# Substitutions in a minibinder against TonB

The target is the energy transducer TonB from Sphingomonas, possibly a single domain of it.

Target sequence: MDETPPRWLRGRLNDGDYPGAVGEAGIHGTVTVKFMVWTDGRVRTCEILRSSGNPTLDDTTCRLIQKRFRYRPSLDADGHPVPAWLIENHEWVIQGG

Starting binder: MKEYYLKAPVDDPEIIELYFELQSGKLNKKEALKIVKKIKKLAKENRAKSPFPMYLPVDVPEN

Folding the sequences together gives this model.
């Protein structure tokens, strides 16, 4: 039986989640993060692999992924849930006002 | 989605650099597949340092 990666079930990052958006315009940035999907499908340990160049975007990305994202956990070859590391890219495009 | 996951040690700096090249959006399908092959080769040579599996989301262009 084949092992399987974690499968995203729910959780989103929206432009309005950026806490510094009021009065800021044209905020762009791509954050690459590494995190562990635990056996209960929750995210633990989020690390920045490539910063967006904006530490607020970086911190917000990791914090909200840990808070909001839920996965079906990774399964090993025997079908048992195991923790697994996953990488995600998120592009922030904040138009601002 | 055309996305799939590679099992690879994501804490390996060579693999991460190749992954970022793949994600640059500047590669055609042929070039992207060469990068994926390099990542797979390195993953076999570099035994995982973590007891847990590690997965990279890969998105290969169609042209």
């Amino acid at each position: 039986m084949d092992e399987t990666p974690p499968r995203w079930l729910r959780g989103r990052l929206n432009d309005g989640d950026y806490p510094g958006a009021v009065g800021e315009a044209g905020i762009h940035g791509t954050v690459t993060v590494k995190f562990m999907v635990w056996t209960d499908g929750r995210v633990r340990t989020c690390e920045i692999l490539r910063s967006s160049g904006n530490p607020t975007l970086d911190d917000t990305t990791c914090r909200l992924i840990q808070k909001r994202f839920r996965y079906r956990p990774s399964l090993d070859a025997d079908g048992h849930p195991v923790p697994a590391w996953l990488i995600e890219n998120h592009e922030w495009v904040i138009q601002g006002g | 989605m055309k996305e799939y996951y590679l099992k690879a040690p994501v804490d390996d700096p060579e693999i991460i650099e190749l992954y970022f090249e793949l994600q640059s959006g500047k590669l055609n399908k042929k070039e992207a597949l060469k990068i994926v092959k390099k990542i797979k080769k390195l993953a076999k040579e570099n035994r995982a340092k973590s007891p847990f599996p590690m997965y990279l989301p890969v998105d290969v262009p169609e042209n």

Every structure and binding outcome here comes from prediction, and none has been measured.

## Y55E

Would Y55E, in the binder's second strand, hurt how it sticks to the target?

Result: Yes, it is predicted to hurt badly. Binder Y55 rests against target P5, P6 and A84, while its backbone hydrogen-bonds to that of target W85 and I87. The mutant has no reliable pose, plausibly because a charged glutamate suits this nonpolar patch poorly. The starting design remains the incumbent, the best so far and the parent of the next mutant.

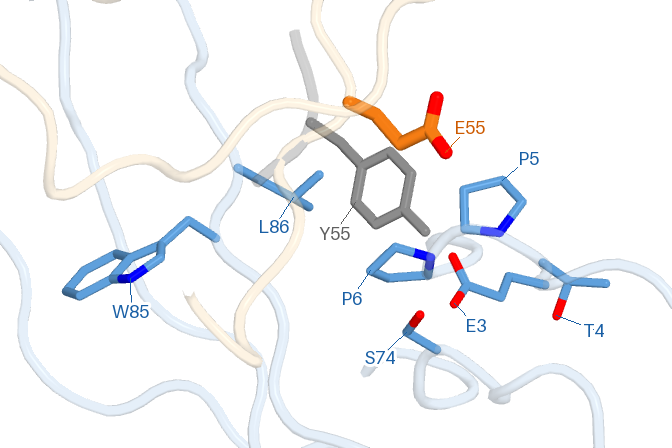
Y55E, with the old side chain gray, the new one orange and target residues, including P5, P6 and W85, blue. These views use one predicted model apiece and draw its polar contacts as dashes; the description keeps to bonds found in a majority of the models.

## Y55F

Would Y55F be a step backward for this binder?

Result: No, predicted binding more or less stands still. Phenylalanine keeps the tyrosine's contacts and also touches target E3 and T4, while binder P53 reaches target E3. The ring, which can lie against prolines, appears to matter more than the hydroxyl. The substitution is not kept.

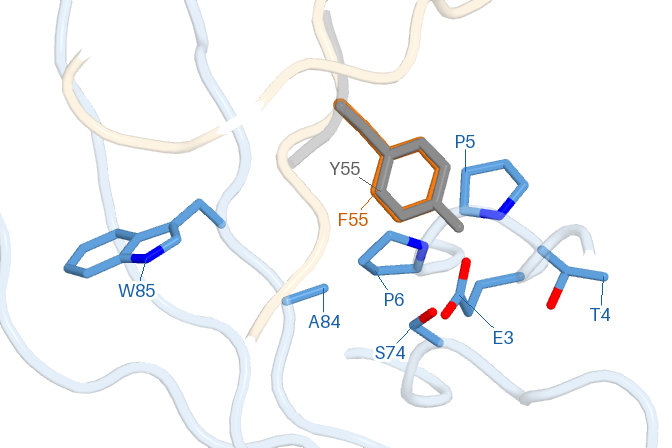
Y55F beside target E3, T4, P5, P6 and A84.

## Y55V + P57I

Is binding to the target worse or better with Y55V + P57I?

Result: Worse, by prediction. In the incumbent, these second-strand residues cover target P5, P6, A84 and I87, but the mutant cannot be placed with confidence. Valine and isoleucine generally suit strands, so losing the aromatic ring is a reasonable suspect, though neither substitution is isolated. The incumbent stays.

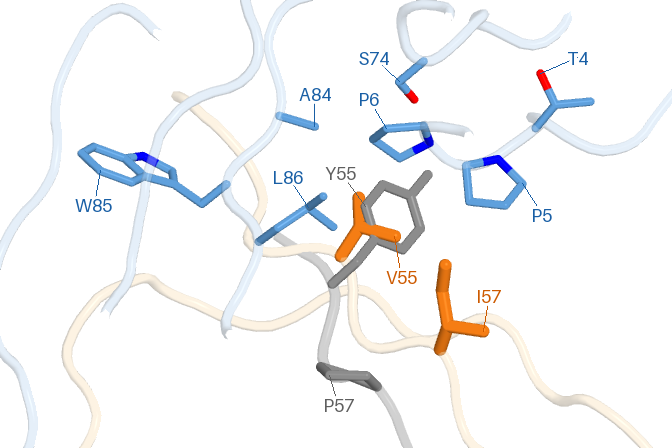
Y55V + P57I, with target P5, P6, A84 and W85.

## V10Q

What is V10Q likely to do to binding?

Result: Likely diminish it greatly. V10, in a binder loop, leans on target K34, and with glutamine no dependable complex emerges. A compact nonpolar group may fit the lysine's hydrocarbon stem better than a longer, polar one. Valine stays.

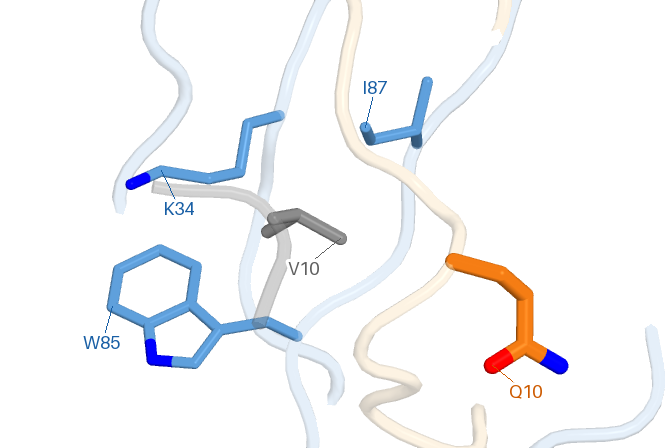
V10Q laid onto the earlier design's pose, near target K34, W85 and I87.

## M54Q

What does M54Q do to affinity for the target?

Result: It raises predicted affinity. This second-strand residue lies against target W85 both before and after, and binder S50 gains a hydrogen bond to the same tryptophan. Glutamine may be long enough to preserve the packing while favoring a polar contact nearby. The mutant becomes the incumbent.

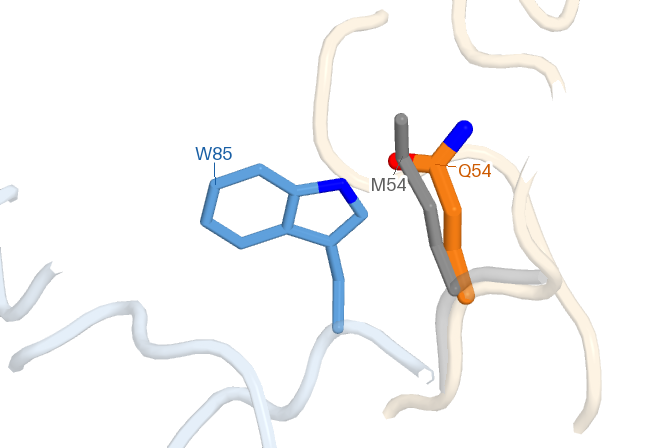
M54Q next to target W85.

## P53A

Would P53A weaken the binder's hold on the target?

Result: Yes, it is predicted to. Binder P53, in the second strand, touches target V82 and A84. Alanine retains the backbone hydrogen bond with target W85 but gives up both contacts, apparently with nothing to compensate in this background. The incumbent is unchanged.

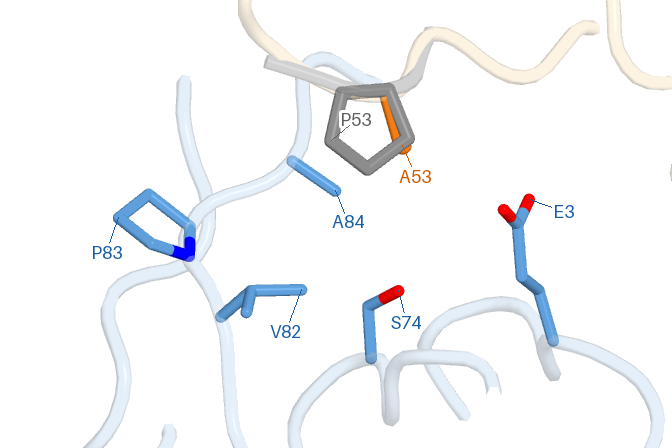
P53A near target V82, P83 and A84.

## V10E + S50P

Would V10E + S50P be a step backward?

Result: Yes, modelled binding worsens sharply. In the incumbent's loops, V10 meets target K34 and I87, and S50 hydrogen-bonds to target W85. The mutant finds no convincing pose. Glutamate brings charge to a largely nonpolar contact, while proline removes a hydrogen-bonding group and restricts the loop. Either could be responsible, and neither is kept.

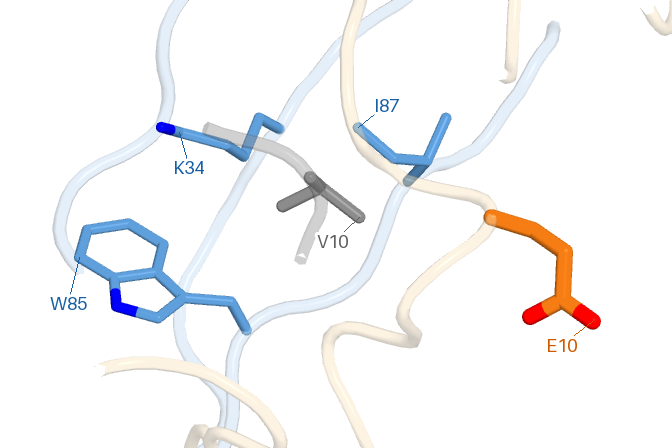
V10E overlaid on the earlier design's pose, with target K34, W85 and I87.

## P53A + P57N

Is binding worse or better with P53A + P57N?

Result: Better, in the prediction. Where binder P57 only touches target I87, N57 makes a backbone hydrogen bond with it, and both packs against and hydrogen-bonds to target E88. Binder A53 loses target V82 but adds a backbone bond with target P83. Elsewhere, binder V10 reaches target W85, and binder Y19 gains target T32 and a hydrogen bond to the target's N89 backbone. Binder S50 and Y55 let go of target W85 and A84, respectively.

Since P53A alone does worse, P57N probably drives the gain, by itself or in concert. Proline lacks a backbone NH, so replacing it may let the strands pair further. Both substitutions join M54Q in the incumbent.

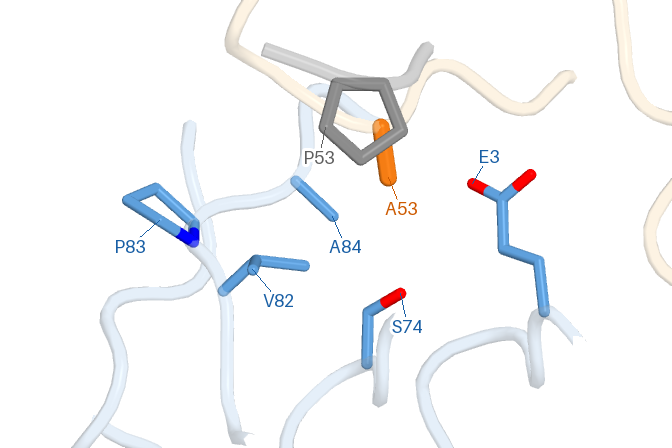
P53A alongside target V82, P83 and A84.

## Q23W

What is Q23W likely to do to binding?

Result: Likely reduce it a great deal. Q23, on the binder's first helix, touches target N89 and forms a backbone hydrogen bond to it. Tryptophan keeps the touch but loses the bond, while binder Y55 gains contacts with target T4. The bulky ring may sit awkwardly here, but the contacts hardly explain so large a drop. Glutamine stays.

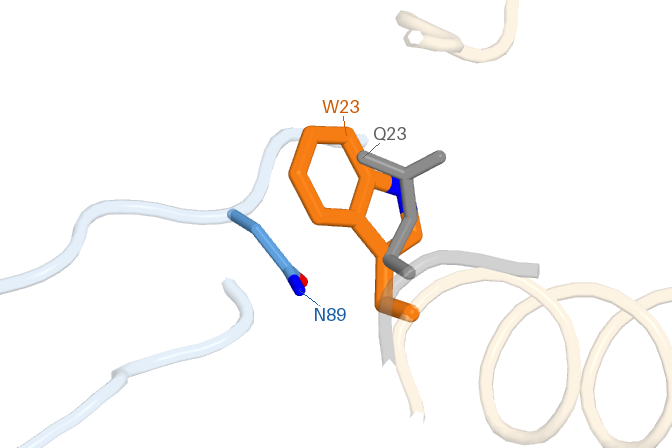
Q23W beside target N89.

## V10D + Y55F

What does V10D + Y55F do to affinity?

Result: It greatly reduces predicted affinity. Binder V10 now nestles against target K34, W85 and I87, and binder Y55 hydrogen-bonds to target E3. The mutant has no trustworthy pose. Y55F is neutral in the starting design, which points to aspartate's charge in a nonpolar site, although the background has since changed. Both are discarded.

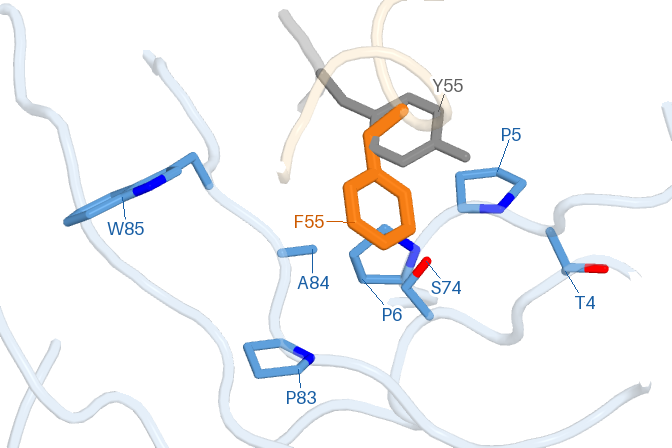
Y55F laid onto the earlier design's pose, near target T4, P5 and P6.

## F20G + A53K

Would F20G + A53K hurt how the binder sticks?

Result: Yes, it is expected to hurt severely. Binder F20 covers target T32 and R50, and binder A53 pairs with the target backbone beside A84. The mutant's placement is uncertain. Glycine removes the ring and may loosen the first helix, while lysine may crowd the strand, and these effects cannot be separated. The incumbent holds.

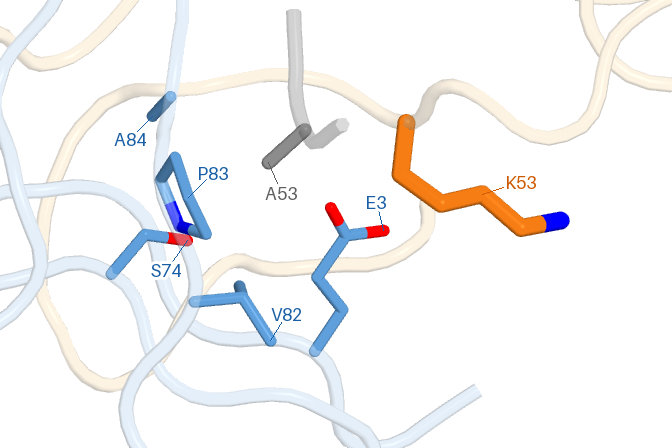
A53K overlaid on the earlier design's pose, with target V82, P83 and A84.

## V10I + L56F

Would V10I + L56F set this binder back?

Result: Yes, computed binding worsens. Binder I10 still meets target K34, W85 and I87, and binder F56, in the second strand, still meets target I87. However, binder Y19 loses target T32, binder Q23 its backbone bond to target N89, and binder Y55 its packing against target E3. Extra bulk at either position may nudge the neighbors away. Neither substitution is kept.

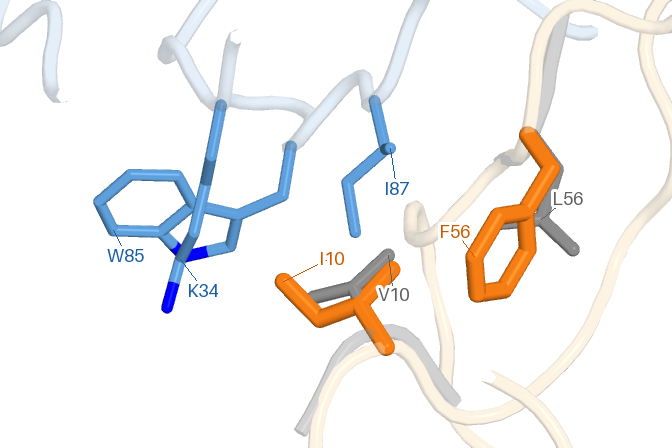
V10I + L56F with target K34, W85 and I87.

## Y19K

Is binding worse or better with Y19K?

Result: Far worse, as modelled. From the first helix, binder Y19 lies across target T32 and I87 and hydrogen-bonds to the backbone of target N89. Lysine yields no reliable complex, probably because a flexible, charged chain cannot stand in for a flat ring with a polar tip. Tyrosine stays.

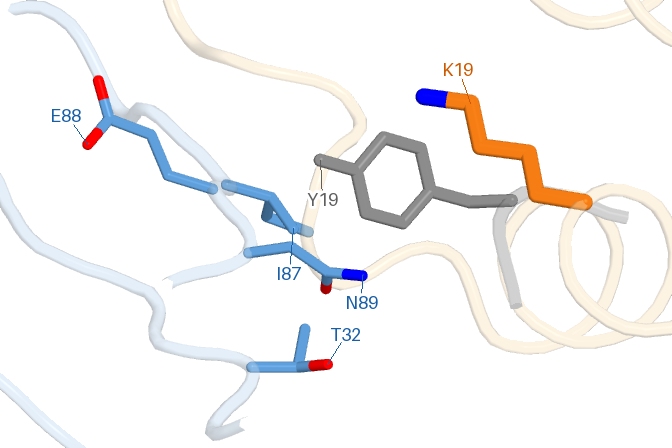
Y19K laid onto the earlier design's pose, near target T32, I87 and N89.

## Y5W

What is the likely effect of Y5W on binding?

Result: A large predicted loss. Y5, in the binder's first strand, rests on target P5 and L86. Tryptophan keeps both and adds target E88. Meanwhile, binder Y55 trades packing against target E3 for contacts with target T4, and binder Q23 loses its backbone bond to target N89. The larger ring may shift the fit, though the size of the loss is unexplained. The incumbent stands.

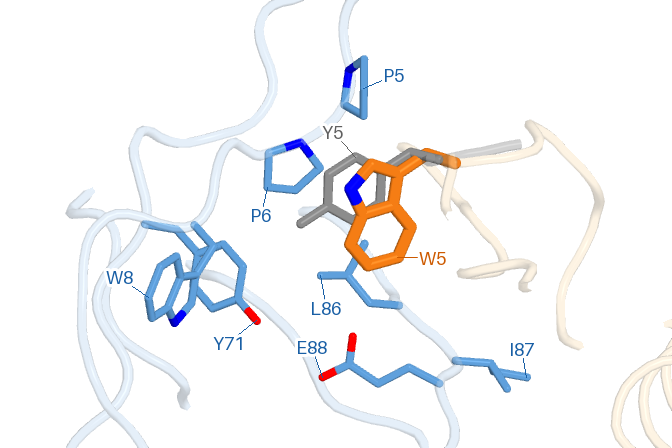
Y5W among target P5, W8, L86 and E88.

## F52L + Y55Q

What does F52L + Y55Q do to affinity?

Result: It lowers expected affinity steeply. Binder F52 sits in a loop against target M36, P83 and W85, while binder Y55 covers target E3, P5, P6 and L86. Without the two rings, no credible pose appears. Lost aromatic packing is a likely cause, at either site or both. The pair is dropped.

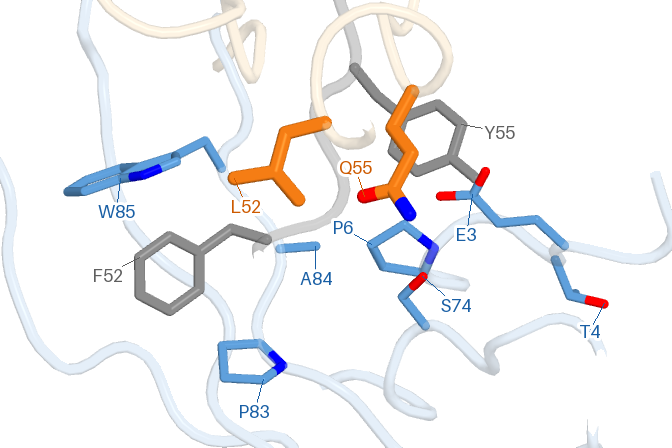
F52L + Y55Q overlaid on the earlier design's pose, with target P6, P83 and W85.

## D11E + Y55R

Would D11E + Y55R loosen the binder's grip?

Result: Yes, it is predicted to loosen it greatly. The binder's loop residue D11 has no consistent target contact, whereas binder Y55 lies on target P5 and P6. The mutant lacks a dependable pose. Suspicion falls on placing a charged arginine against the prolines, though D11E is not cleared. Neither is carried forward.

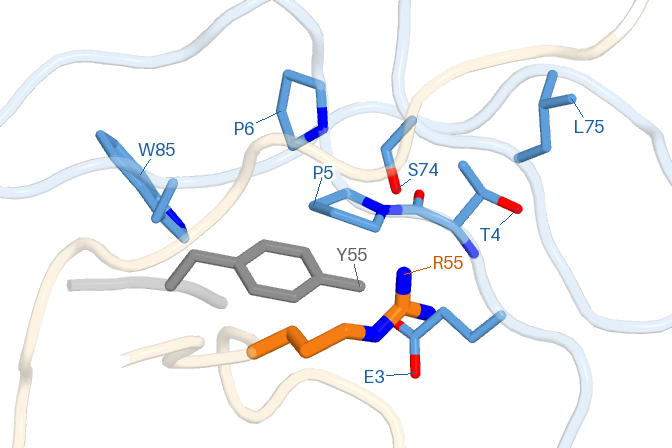
Y55R laid onto the earlier design's pose, near target E3, P5 and P6.

## F52Y

Would F52Y be a step backward for this binder?

Result: No, a predicted step forward. Tyrosine touches the same target residues, M36, P83 and W85. Binder Y5 gains target P6 and a hydrogen bond to the backbone of target W8, while binder Y55 leaves target E3 and bonds to the backbone of target T4. The new hydroxyl has no evident target partner, so its benefit may be indirect. The mutant becomes the incumbent.

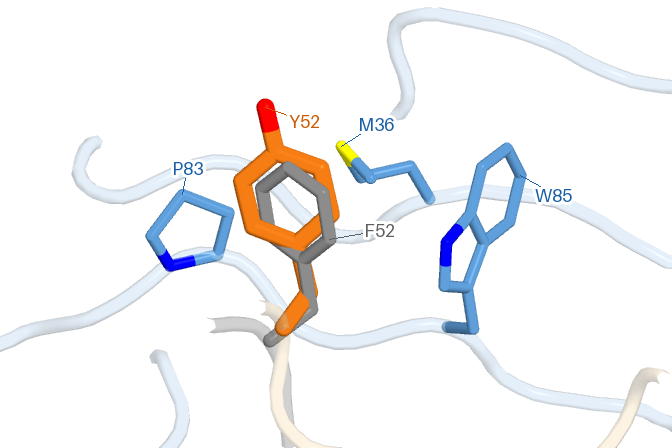
F52Y beside target M36, P83 and W85.

## F52Y + P53A + M54Q + P57N

The best design overall carries these four substitutions. It has a confidently modelled interface and is predicted to bind far better than the start.

Final binder: MKEYYLKAPVDDPEIIELYFELQSGKLNKKEALKIVKKIKKLAKENRAKSPYAQYLNVDVPEN

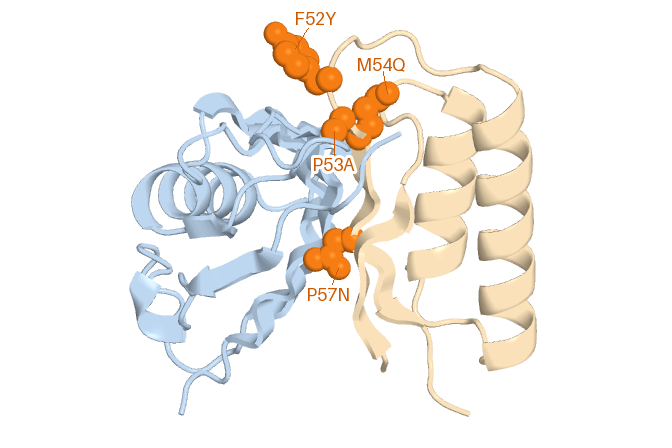
The whole final complex, with the target pale blue, the binder pale orange and side chains that differ from the start as orange spheres.

## What this target wants

The predictions favor a binder strand, residues 53 to 57, whose backbone pairs with target P83, W85 and I87. Asparagine at binder position 57 also engages target E88, and alanine at 53 is favored only in its company. At 54, glutamine outperforms methionine beside target W85.

Around that strand, the predictions favor aromatic rings. Binder position 55 needs one against target P5 and P6, with tyrosine and phenylalanine about equal in the starting design, and position 52 prefers tyrosine against target M36, P83 and W85. The best design also keeps Y5 on target P5 and L86, Y19 on target T32 and I87, F20 on target R50, and a compact, nonpolar V10 against target K34, W85 and I87.

The predictions argue against polar or charged replacements at binder positions 10 and 55, lysine at 19, and tryptophan at 5 or 23. Enlarging 10 and 56 together is disfavored too, as are the pairs containing F20G, A53K or S50P, whose separate effects remain unknown.